# Nanobody recognition of a helix and loop surface on a diphosphokinase

A protein surface that mixes hydrocarbon with polar and charged groups poses a double problem: a binder must cover the nonpolar parts while compensating the polar ones for the water they lose. Here the surface belonged to 2-amino-4-hydroxy-6-hydroxymethyldihydropteridine diphosphokinase, and the binder was a nanobody.

Target sequence: MTEAYLSLGSNIGNRLSNIQTAVDLLSQTAGTTICAVSQVYETQPVGGVPQDDFYNVALRIQTAQSALLLLDKLHDIEQSLKRVRHVHWGPRTIDLDILVFGNEVWSNDILTIPHREMANRRFVLEPLLDVVTNNRRQEVERLLASTTDTNWVRVVTGAKVENENI

Starting nanobody: QLQLVESGGGLVQPGGSLRLSCEASGFTFRIALMYWYRQAPGKQRELVAFIYSDGVTEYADSVKGRFTISRDNAKNTVYLQMNSLRPEDTAIYYCVTPLFLNGKLGDYWGKGTPVTVSS

Co-folded model of the target and the binder:
């Protein structure tokens, strides 16, 4: 079993419902347990393409899957929710990213772990702080304290992503 | 095993109403995303409506204001209330859900229920 951290984001359609559906589908993958779910955050989009504001959530999971097999499952979920909206070109309905996978380090065109955005982006780090264990907390706090990212991030009052393991 | 069984289709005059039902079994219904698709003769399948596990709904533009999707988690059933029916609503209506099976995410389709709207 490997402890992993995921980042989920949605900025199209019903953002909360898309994230909840992704969490529910992920819980169906064999040998995967969702151990913690962050608060729901609304976040300022980054990048050059005009976009609506995101909801972002972080997860801590335990999984028997390899990093590549987990990535394949996350890709399947992204494609499933994209097909529902019949979008051939344009923004994704849901983004699912692997932030950390045990102590593994990946650096290639297919997979980058630790995730590139984990080092600096508030929309990754602030939800992540909700779900990290004590041994990782200081590292996340240090990254938040040193970040140059000025994009806003705020908790969505009254929004919650349910975890069936609770 | 996994089953999606649609019912409630039939022949109806323009302006009439029908209520379709889809009874589900063999998976955890309460957390599932459920959709209605339809396929008219000679046309591609098209999404009609879908409902998230939390009850939030979305509709194709062609049916907004006339159709209502709903779910009853106690009965493992999703419904499509179709009002102000038009001849162009004539199609086979399918209940669909995405599920992981054998390690791969796929869409599972019911057998469909035919709806004919004609004078």
């Amino acid at each position: 079993m490997t402890e992993a951290y995921l980042s989920l984001g949605s900025n199209i359609g019903n953002r909360l419902s898309n994230i909840q559906t992704a969490v529910d589908l992920l819980s169906q993958t064999a040998g995967t347990t969702i151990c913690a779910v962050s608060q729901v955050y609304e976040t300022q989009p980054v990048g050059g393409v005009p976009q609506d504001d995101f909801y972002n959530v972080a997860l801590r999971i335990q999984t028997a899957q390899s990093a590549l097999l987990l990535l394949d499952k996350l890709h399947d979920i992204e494609q499933s929710l994209k097909r529902v909206r019949h979008v051939h070109w344009g923004p994704r309905t849901i983004d699912l990213d692997i932030l950390v996978f045990g102590n593994e380090v990946w650096s290639n065109d297919i997979l980058t772990i630790p995730h590139r955005e984990m080092a600096n982006r508030r929309f990754v780090l602030e939800p992540l702080l909700d779900v990290v264990t004590n041994n990782r907390r200081q590292e996340v706090e240090r990254l938040l304290a040193s970040t140059t990212d000025t994009n806003w991030v705020r908790v969505v009052t009254g929004a919650k992503v349910e975890n069936e393991n609770i | 095993q996994l089953q999606l069984v649609e019912s409630g289709g039939g022949l109806v005059q323009p302006g009439g109403s029908l209520r379709l039902s889809c009874e589900a079994s063999g998976f955890t219904f309460r957390i599932a995303l459920m959709y209605w698709y339809r396929q008219a003769p000679g046309k591609q399948r098209e999404l009609v409506a879908f409902i998230y596990s939390d009850g939030v709904t979305e509709y194709a533009d062609s049916v907004k204001g006339r159709f209502t999707i709903s779910r009853d988690n106690a009965k493992n059933t999703v419904y499509l209330q179709m009002n102000s029916l038009r001849p162009e609503d004539t199609a086979i209506y399918y209940c669909v859900t995405p599920l992981f099976l054998n390690g791969k995410l796929g869409d599972y389709w019911g057998k469909g229920t035919p709806v004919t709207v004609s004078s």

All structures and binding changes were computed by a predictive model, not measured. Each candidate carried one nanobody mutation and was compared with the reference, the best design up to that point. Numbering is sequential along each chain.

## 1. Val56→Asn

Val56, in CDR2, rested against the target's Asn14. Asparagine was predicted to stabilize the complex and was carried forward. It kept that contact and added a hydrogen bond to target Ser17, suggesting that an amide suited this polar patch better than hydrocarbon.

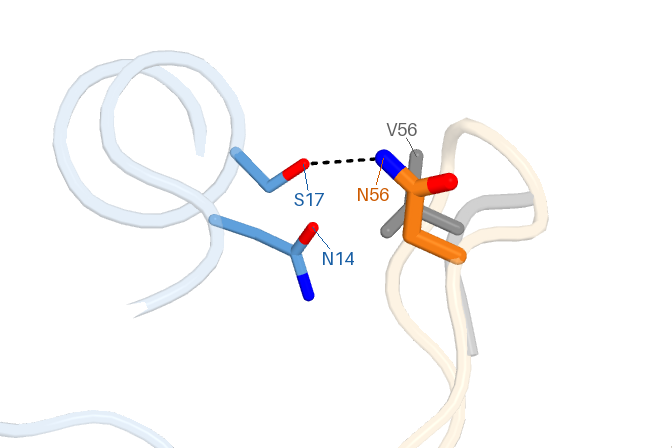
Val56→Asn, with the old side chain in gray, the new in orange, and target Asn14 and Ser17 in blue. Here and below, any dashes link polar atoms that lie close in one sampled model; the text goes by what most predictions agree on, which may be fewer bonds.

## 2. Arg30→Ser

Arg30 of CDR1 formed a salt bridge with target Glu164. Serine left predicted binding about the same and was not adopted. It made no lasting contact, so the bridge probably contributed little, as is common for ion pairs exposed to water.

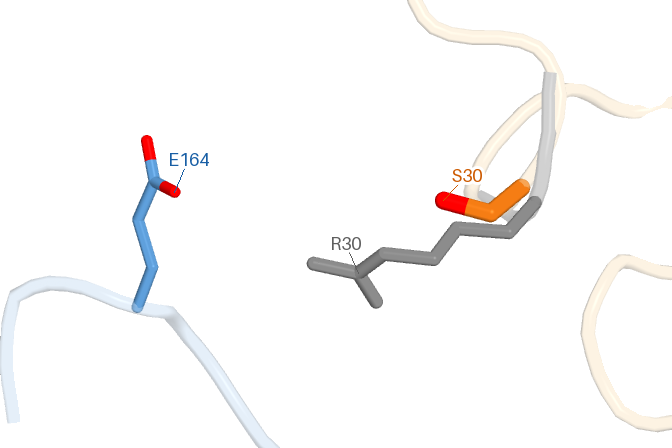
Arg30→Ser, shown with target Glu164.

## 3. Leu99→Arg

Leu99, in CDR3, only grazed target Gln28. With arginine, predicted stability was essentially unchanged, and the reference stood. Arginine packed against Gln28 and the binder's Pro98 met target Leu25, apparently without net benefit.

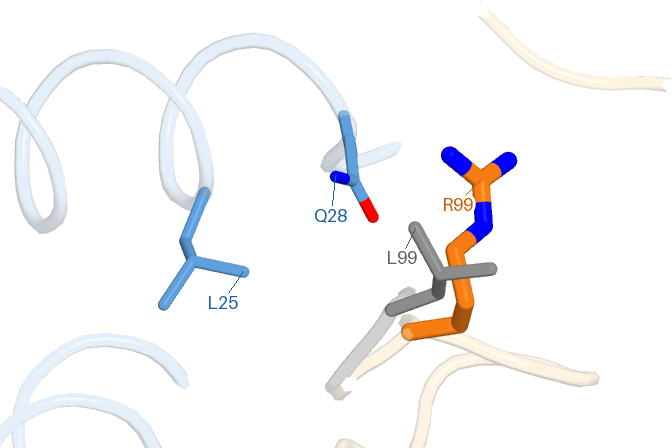
Leu99→Arg beside target Leu25 and Gln28.

## 4. Tyr52→Glu

Tyr52 of CDR2 lay across target Asn14, Ser17 and Asn18, hydrogen bonding to the last. The glutamate candidate was predicted to bind far more weakly and was discarded. It could not be placed reliably on the target. Exchanging a broad ring for a charge probably removed packing and made burial costly.

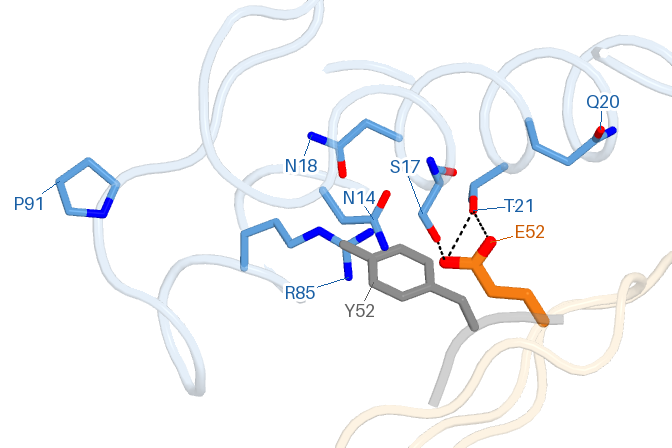
Tyr52→Glu among target residues including Asn14, Ser17 and Asn18.

## 5. Leu105→His

Leu105, in CDR3, contacted Asp76, Ile77 and Ser80 on a target helix. Histidine was predicted to destabilize the complex greatly, so leucine stayed. No dependable binding arrangement emerged, but a polar ring was plausibly a poor substitute for an aliphatic group beside Ile77.

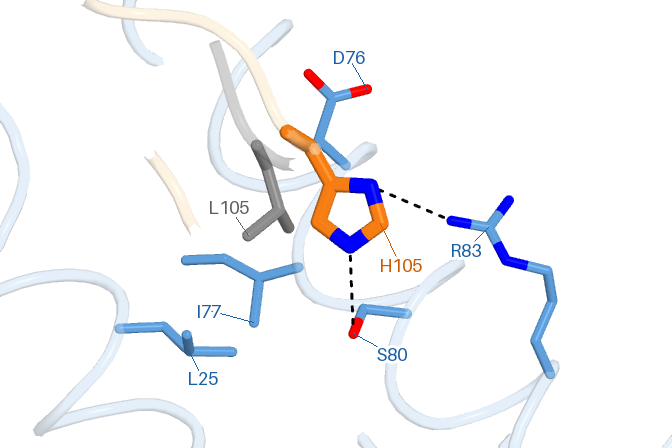
Leu105→His with target Leu25, Asp76, Ile77, Ser80 and Arg83.

## 6. Pro98→Leu

Pro98 of CDR3 made only glancing contact with target Leu25 and Ser80. Leucine was predicted to be neutral and was not kept. It packed against both, while binder Phe50 gained contact with target Arg85 and binder Phe100 lost target Thr29. These shifts may have offset one another.

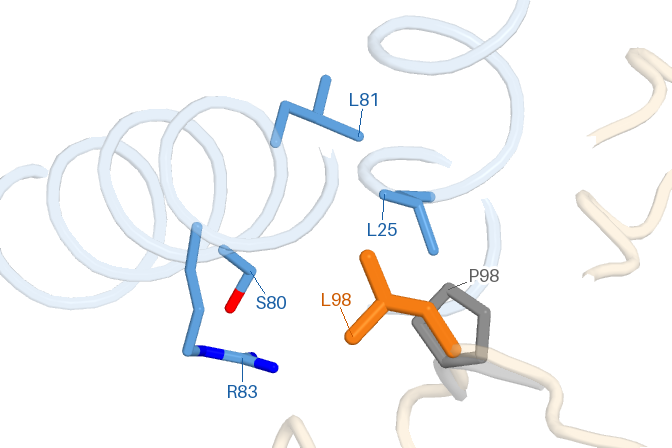
Pro98→Leu near target Leu25, Ser80, Leu81 and Arg83.

## 7. Phe100→Ser

Phe100, in CDR3, sat among target Leu25, Gln28, Thr29, Lys73 and Ile77, its backbone hydrogen bonded to Gln28. Much weaker binding was predicted for serine, which was rejected. Only the interactions with Gln28 survived, backbone bond included, implying that this position's value lay in the ring spanning two helices.

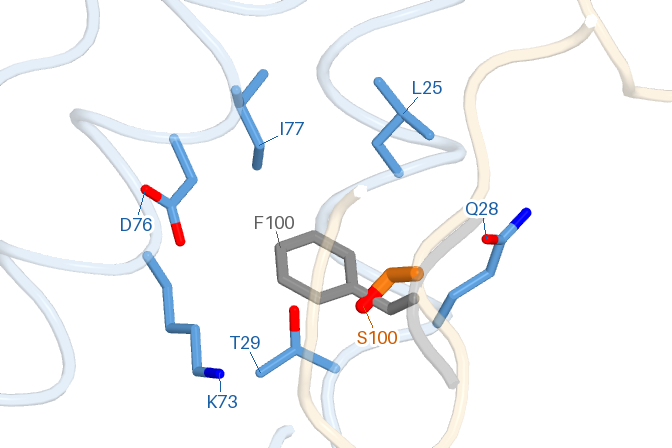
Phe100→Ser amid target Leu25, Gln28, Thr29, Lys73, Asp76 and Ile77.

## 8. Tyr52→Phe

This mutation removed the hydroxyl from Tyr52, which touched target Asn14, Ser17 and Asn18. Predicted binding hardly moved, and tyrosine was retained. Phenylalanine preserved the packing without the hydrogen bond to Asn18. Set beside the glutamate result, this pointed to the ring as the important feature.

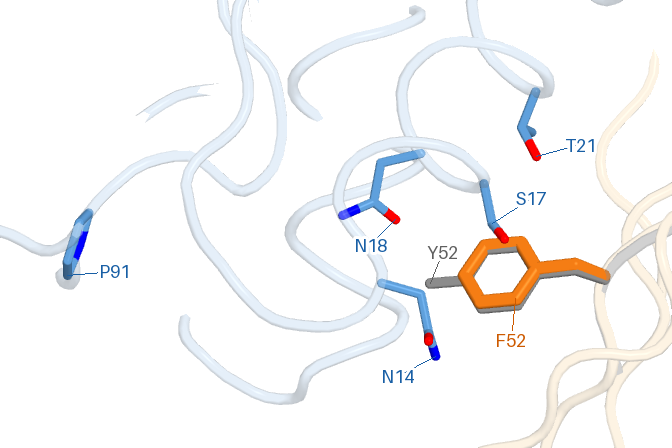
Tyr52→Phe with target Asn14, Ser17, Asn18, Thr21 and Pro91.

## 9. Gly103→Asn

Gly103 of CDR3 made a backbone hydrogen bond to target Lys73. The asparagine candidate was predicted to bind more tightly and became the reference. It kept that bond, packed against target Ala30, and hydrogen bonded to the Ala30 backbone and to target Gln65. Reaching these polar partners likely explained the gain.

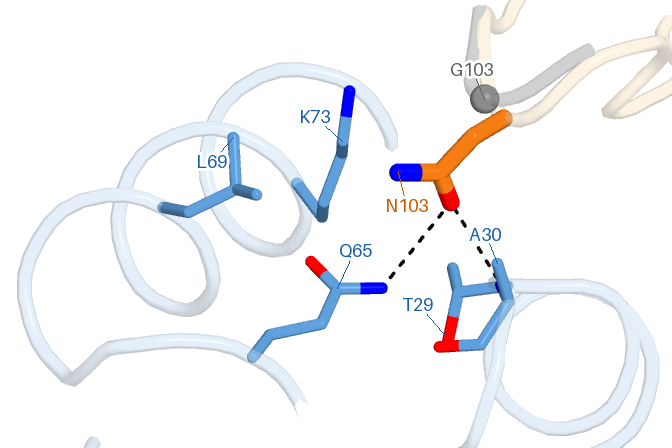
Gly103→Asn beside target Thr29, Ala30, Gln65, Leu69 and Lys73.

## 10. Pro98→Leu

In the updated reference, Pro98 still just brushed target Leu25 and Ser80. Leucine again made no appreciable difference to predicted stability and was set aside. It packed against both, binder Phe50 reached target Arg85, and binder Leu33 traded target Thr21 for Val84. Fuller contact here seemed to offer no advantage.

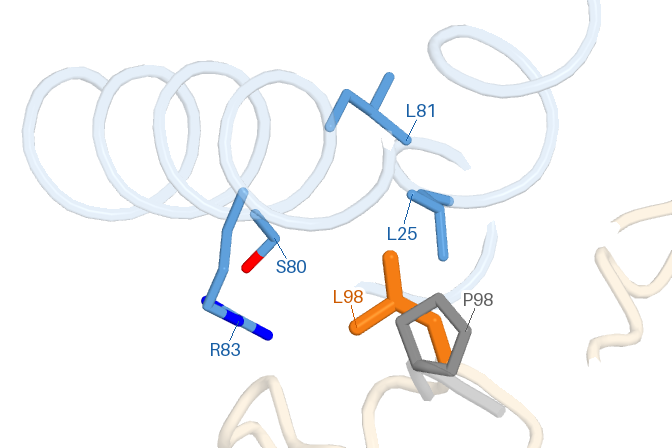
Pro98→Leu with target Leu25, Ser80, Leu81 and Arg83.

## 11. Asn103→Met

Asn103 held hydrogen bonds to target Ala30, Gln65 and Lys73. Methionine was predicted to destabilize the complex severely and was dropped. It retained the Ala30 packing and the backbone bond to Lys73 but lost the amide's bonds; elsewhere, binder Leu33 met target Val84 and binder Leu47 met target His86. Since glycine also lacked an amide, nonpolar bulk beside polar groups may have imposed an additional cost.

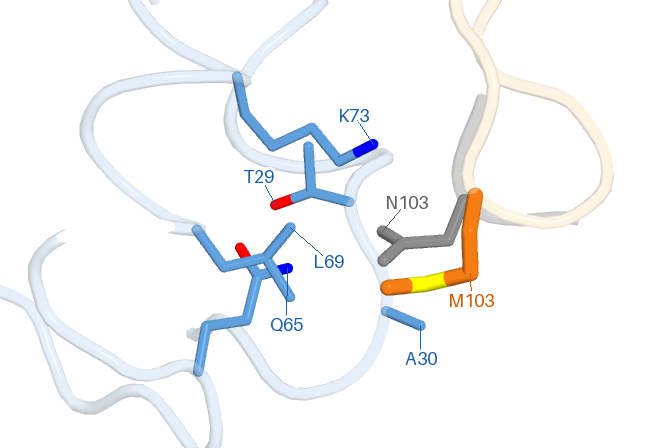
Asn103→Met near target Thr29, Ala30, Gln65, Leu69 and Lys73.

## 12. Phe100→Trp

Phe100 bridged target Leu25, Gln28 and Thr29 on one side and Lys73 and Ile77 on the other. Tighter binding was predicted for tryptophan, which entered the reference. It hydrogen bonded to the Leu25 backbone and packed against target Gln28, Thr29, Lys73, Asp76 and Ile77, although the backbone bond to Gln28 disappeared. The indole probably helped by supplying both a larger face and an NH donor.

Neighboring contacts shifted too. Binder Lys104 gained a salt bridge to target Asp76 and binder Leu105 reached target Leu25, while binder Asn103 lost its hold on target Ala30. Farther away, binder Leu47 gained contact with target His86.

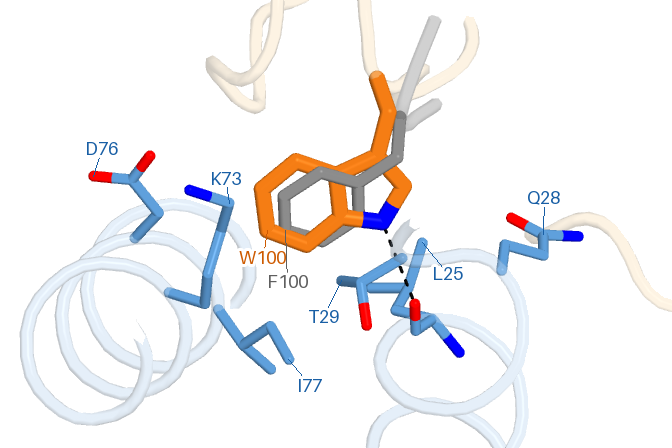
Phe100→Trp amid target Leu25, Gln28, Thr29, Lys73, Asp76 and Ile77.

## 13. Tyr59→His

Tyr59 of CDR2 had no persistent contact with the target. The histidine candidate was predicted to bind about equally well, leaving the reference in place. Histidine found no partner either, consistent with a position outside the interface.

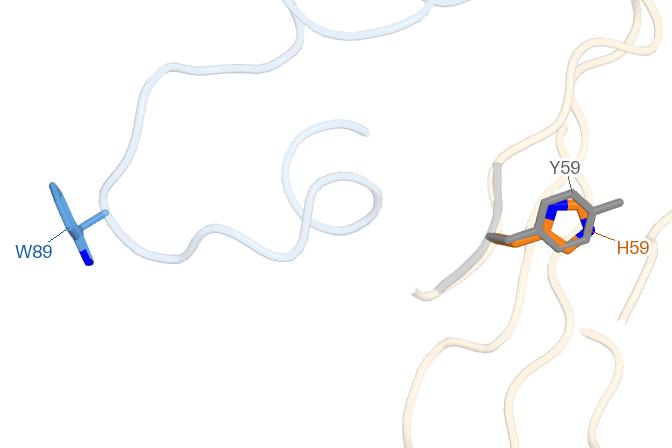
Tyr59→His, shown with target Trp89.

## 14. Arg30→His

Arg30 was still paired with target Glu164. Predicted stability stayed level with histidine, which was not taken forward. Like serine, it made no sustained contact, reinforcing the inference that this salt bridge was dispensable.

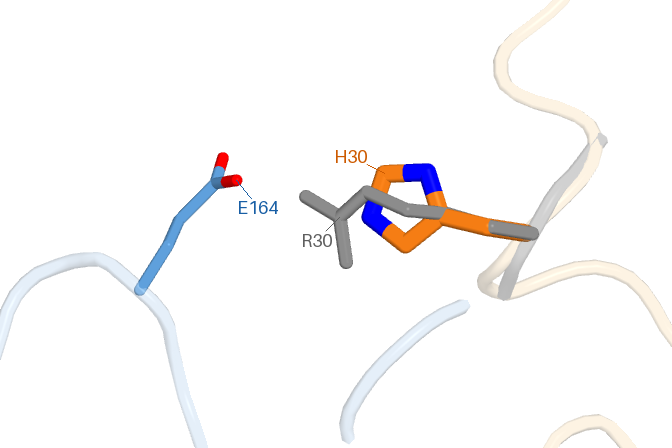
Arg30→His, shown with target Glu164.

## 15. Tyr52→Phe

Tyr52 now hydrogen bonded to target Arg85 as well as Asn18. Phenylalanine was once more predicted to leave binding much as it was, and tyrosine remained. Both bonds vanished, but the ring still covered target Asn14, Ser17 and Asn18, which appeared sufficient.

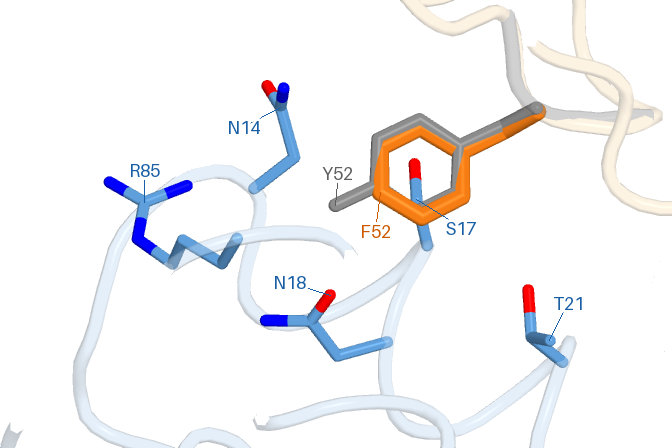
Tyr52→Phe beside target Asn14, Ser17, Asn18, Thr21 and Arg85.

## 16. Leu33→Asp

Leu33, in CDR1, leaned on target Thr21. Aspartate was predicted to weaken binding sharply and was rejected. The resulting orientation was uncertain, but a carboxylate would plausibly pay heavily for shedding water near target Thr21, Leu81 and Val84.

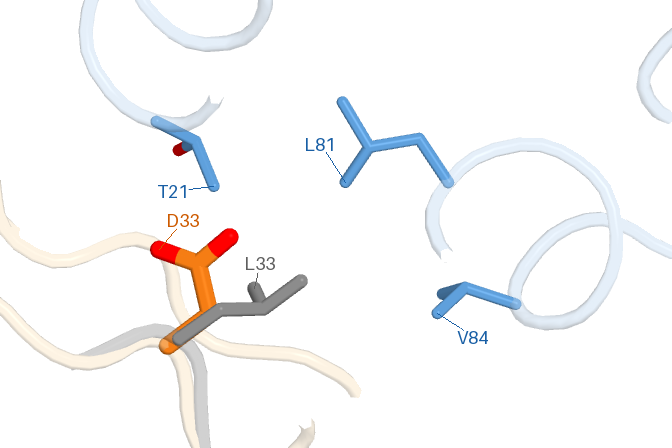
Leu33→Asp laid onto the reference's pose, with target Thr21, Leu81 and Val84.

## 17. Trp100→Pro

Trp100 bonded to the target's Leu25 backbone and touched its Gln28, Thr29, Lys73, Asp76 and Ile77. A large destabilization was predicted for proline, so tryptophan was kept. No trustworthy bound structure was obtained. Proline, like serine, presumably lacked the necessary aromatic surface, and it may also have distorted CDR3.

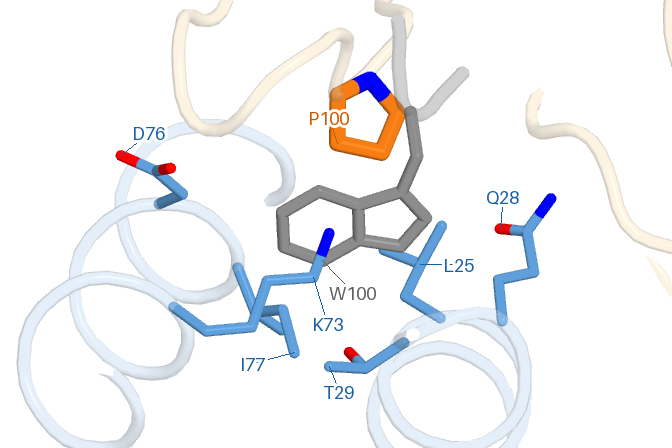
Trp100→Pro amid target Leu25, Gln28, Thr29, Lys73, Asp76 and Ile77.

## The resulting design and the target's preferences

The best design combined Val56→Asn, Gly103→Asn and Phe100→Trp. It was predicted to bind far more tightly than the starting nanobody, with a confidently modelled interface.

Final nanobody: QLQLVESGGGLVQPGGSLRLSCEASGFTFRIALMYWYRQAPGKQRELVAFIYSDGNTEYADSVKGRFTISRDNAKNTVYLQMNSLRPEDTAIYYCVTPLWLNNKLGDYWGKGTPVTVSS

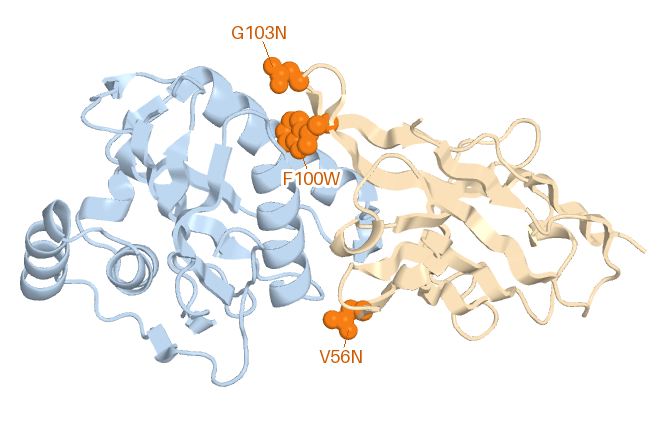
The whole final complex, with the target pale blue, the nanobody pale orange, and side chains that differ from the start as orange spheres.

The predictions favored a large aromatic at binder position 100, preferably tryptophan, between the target helices bearing Leu25 and Ile77. They also favored leucine at binder positions 33 and 105, and a ring at 52, where tyrosine and phenylalanine served alike. Small amides were preferred at 56, beside target Ser17, and at 103. The basis for the latter remained less certain, because Asn103 kept only its backbone bond to target Lys73 in the final complex.

Binder Glu58, Lys104 and Asp107 paired with target Arg85, Asp76 and Arg83, respectively, while binder Tyr35, Leu47 and Phe50 surrounded target Val84; none was tested by mutation. The changes tried at binder positions 30, 59, 98 and 99 mattered little, even when they added contacts. The predictions argued for avoiding a carboxylate at 33 or 52, histidine at 105, methionine at 103, and loss of the aromatic ring at 100.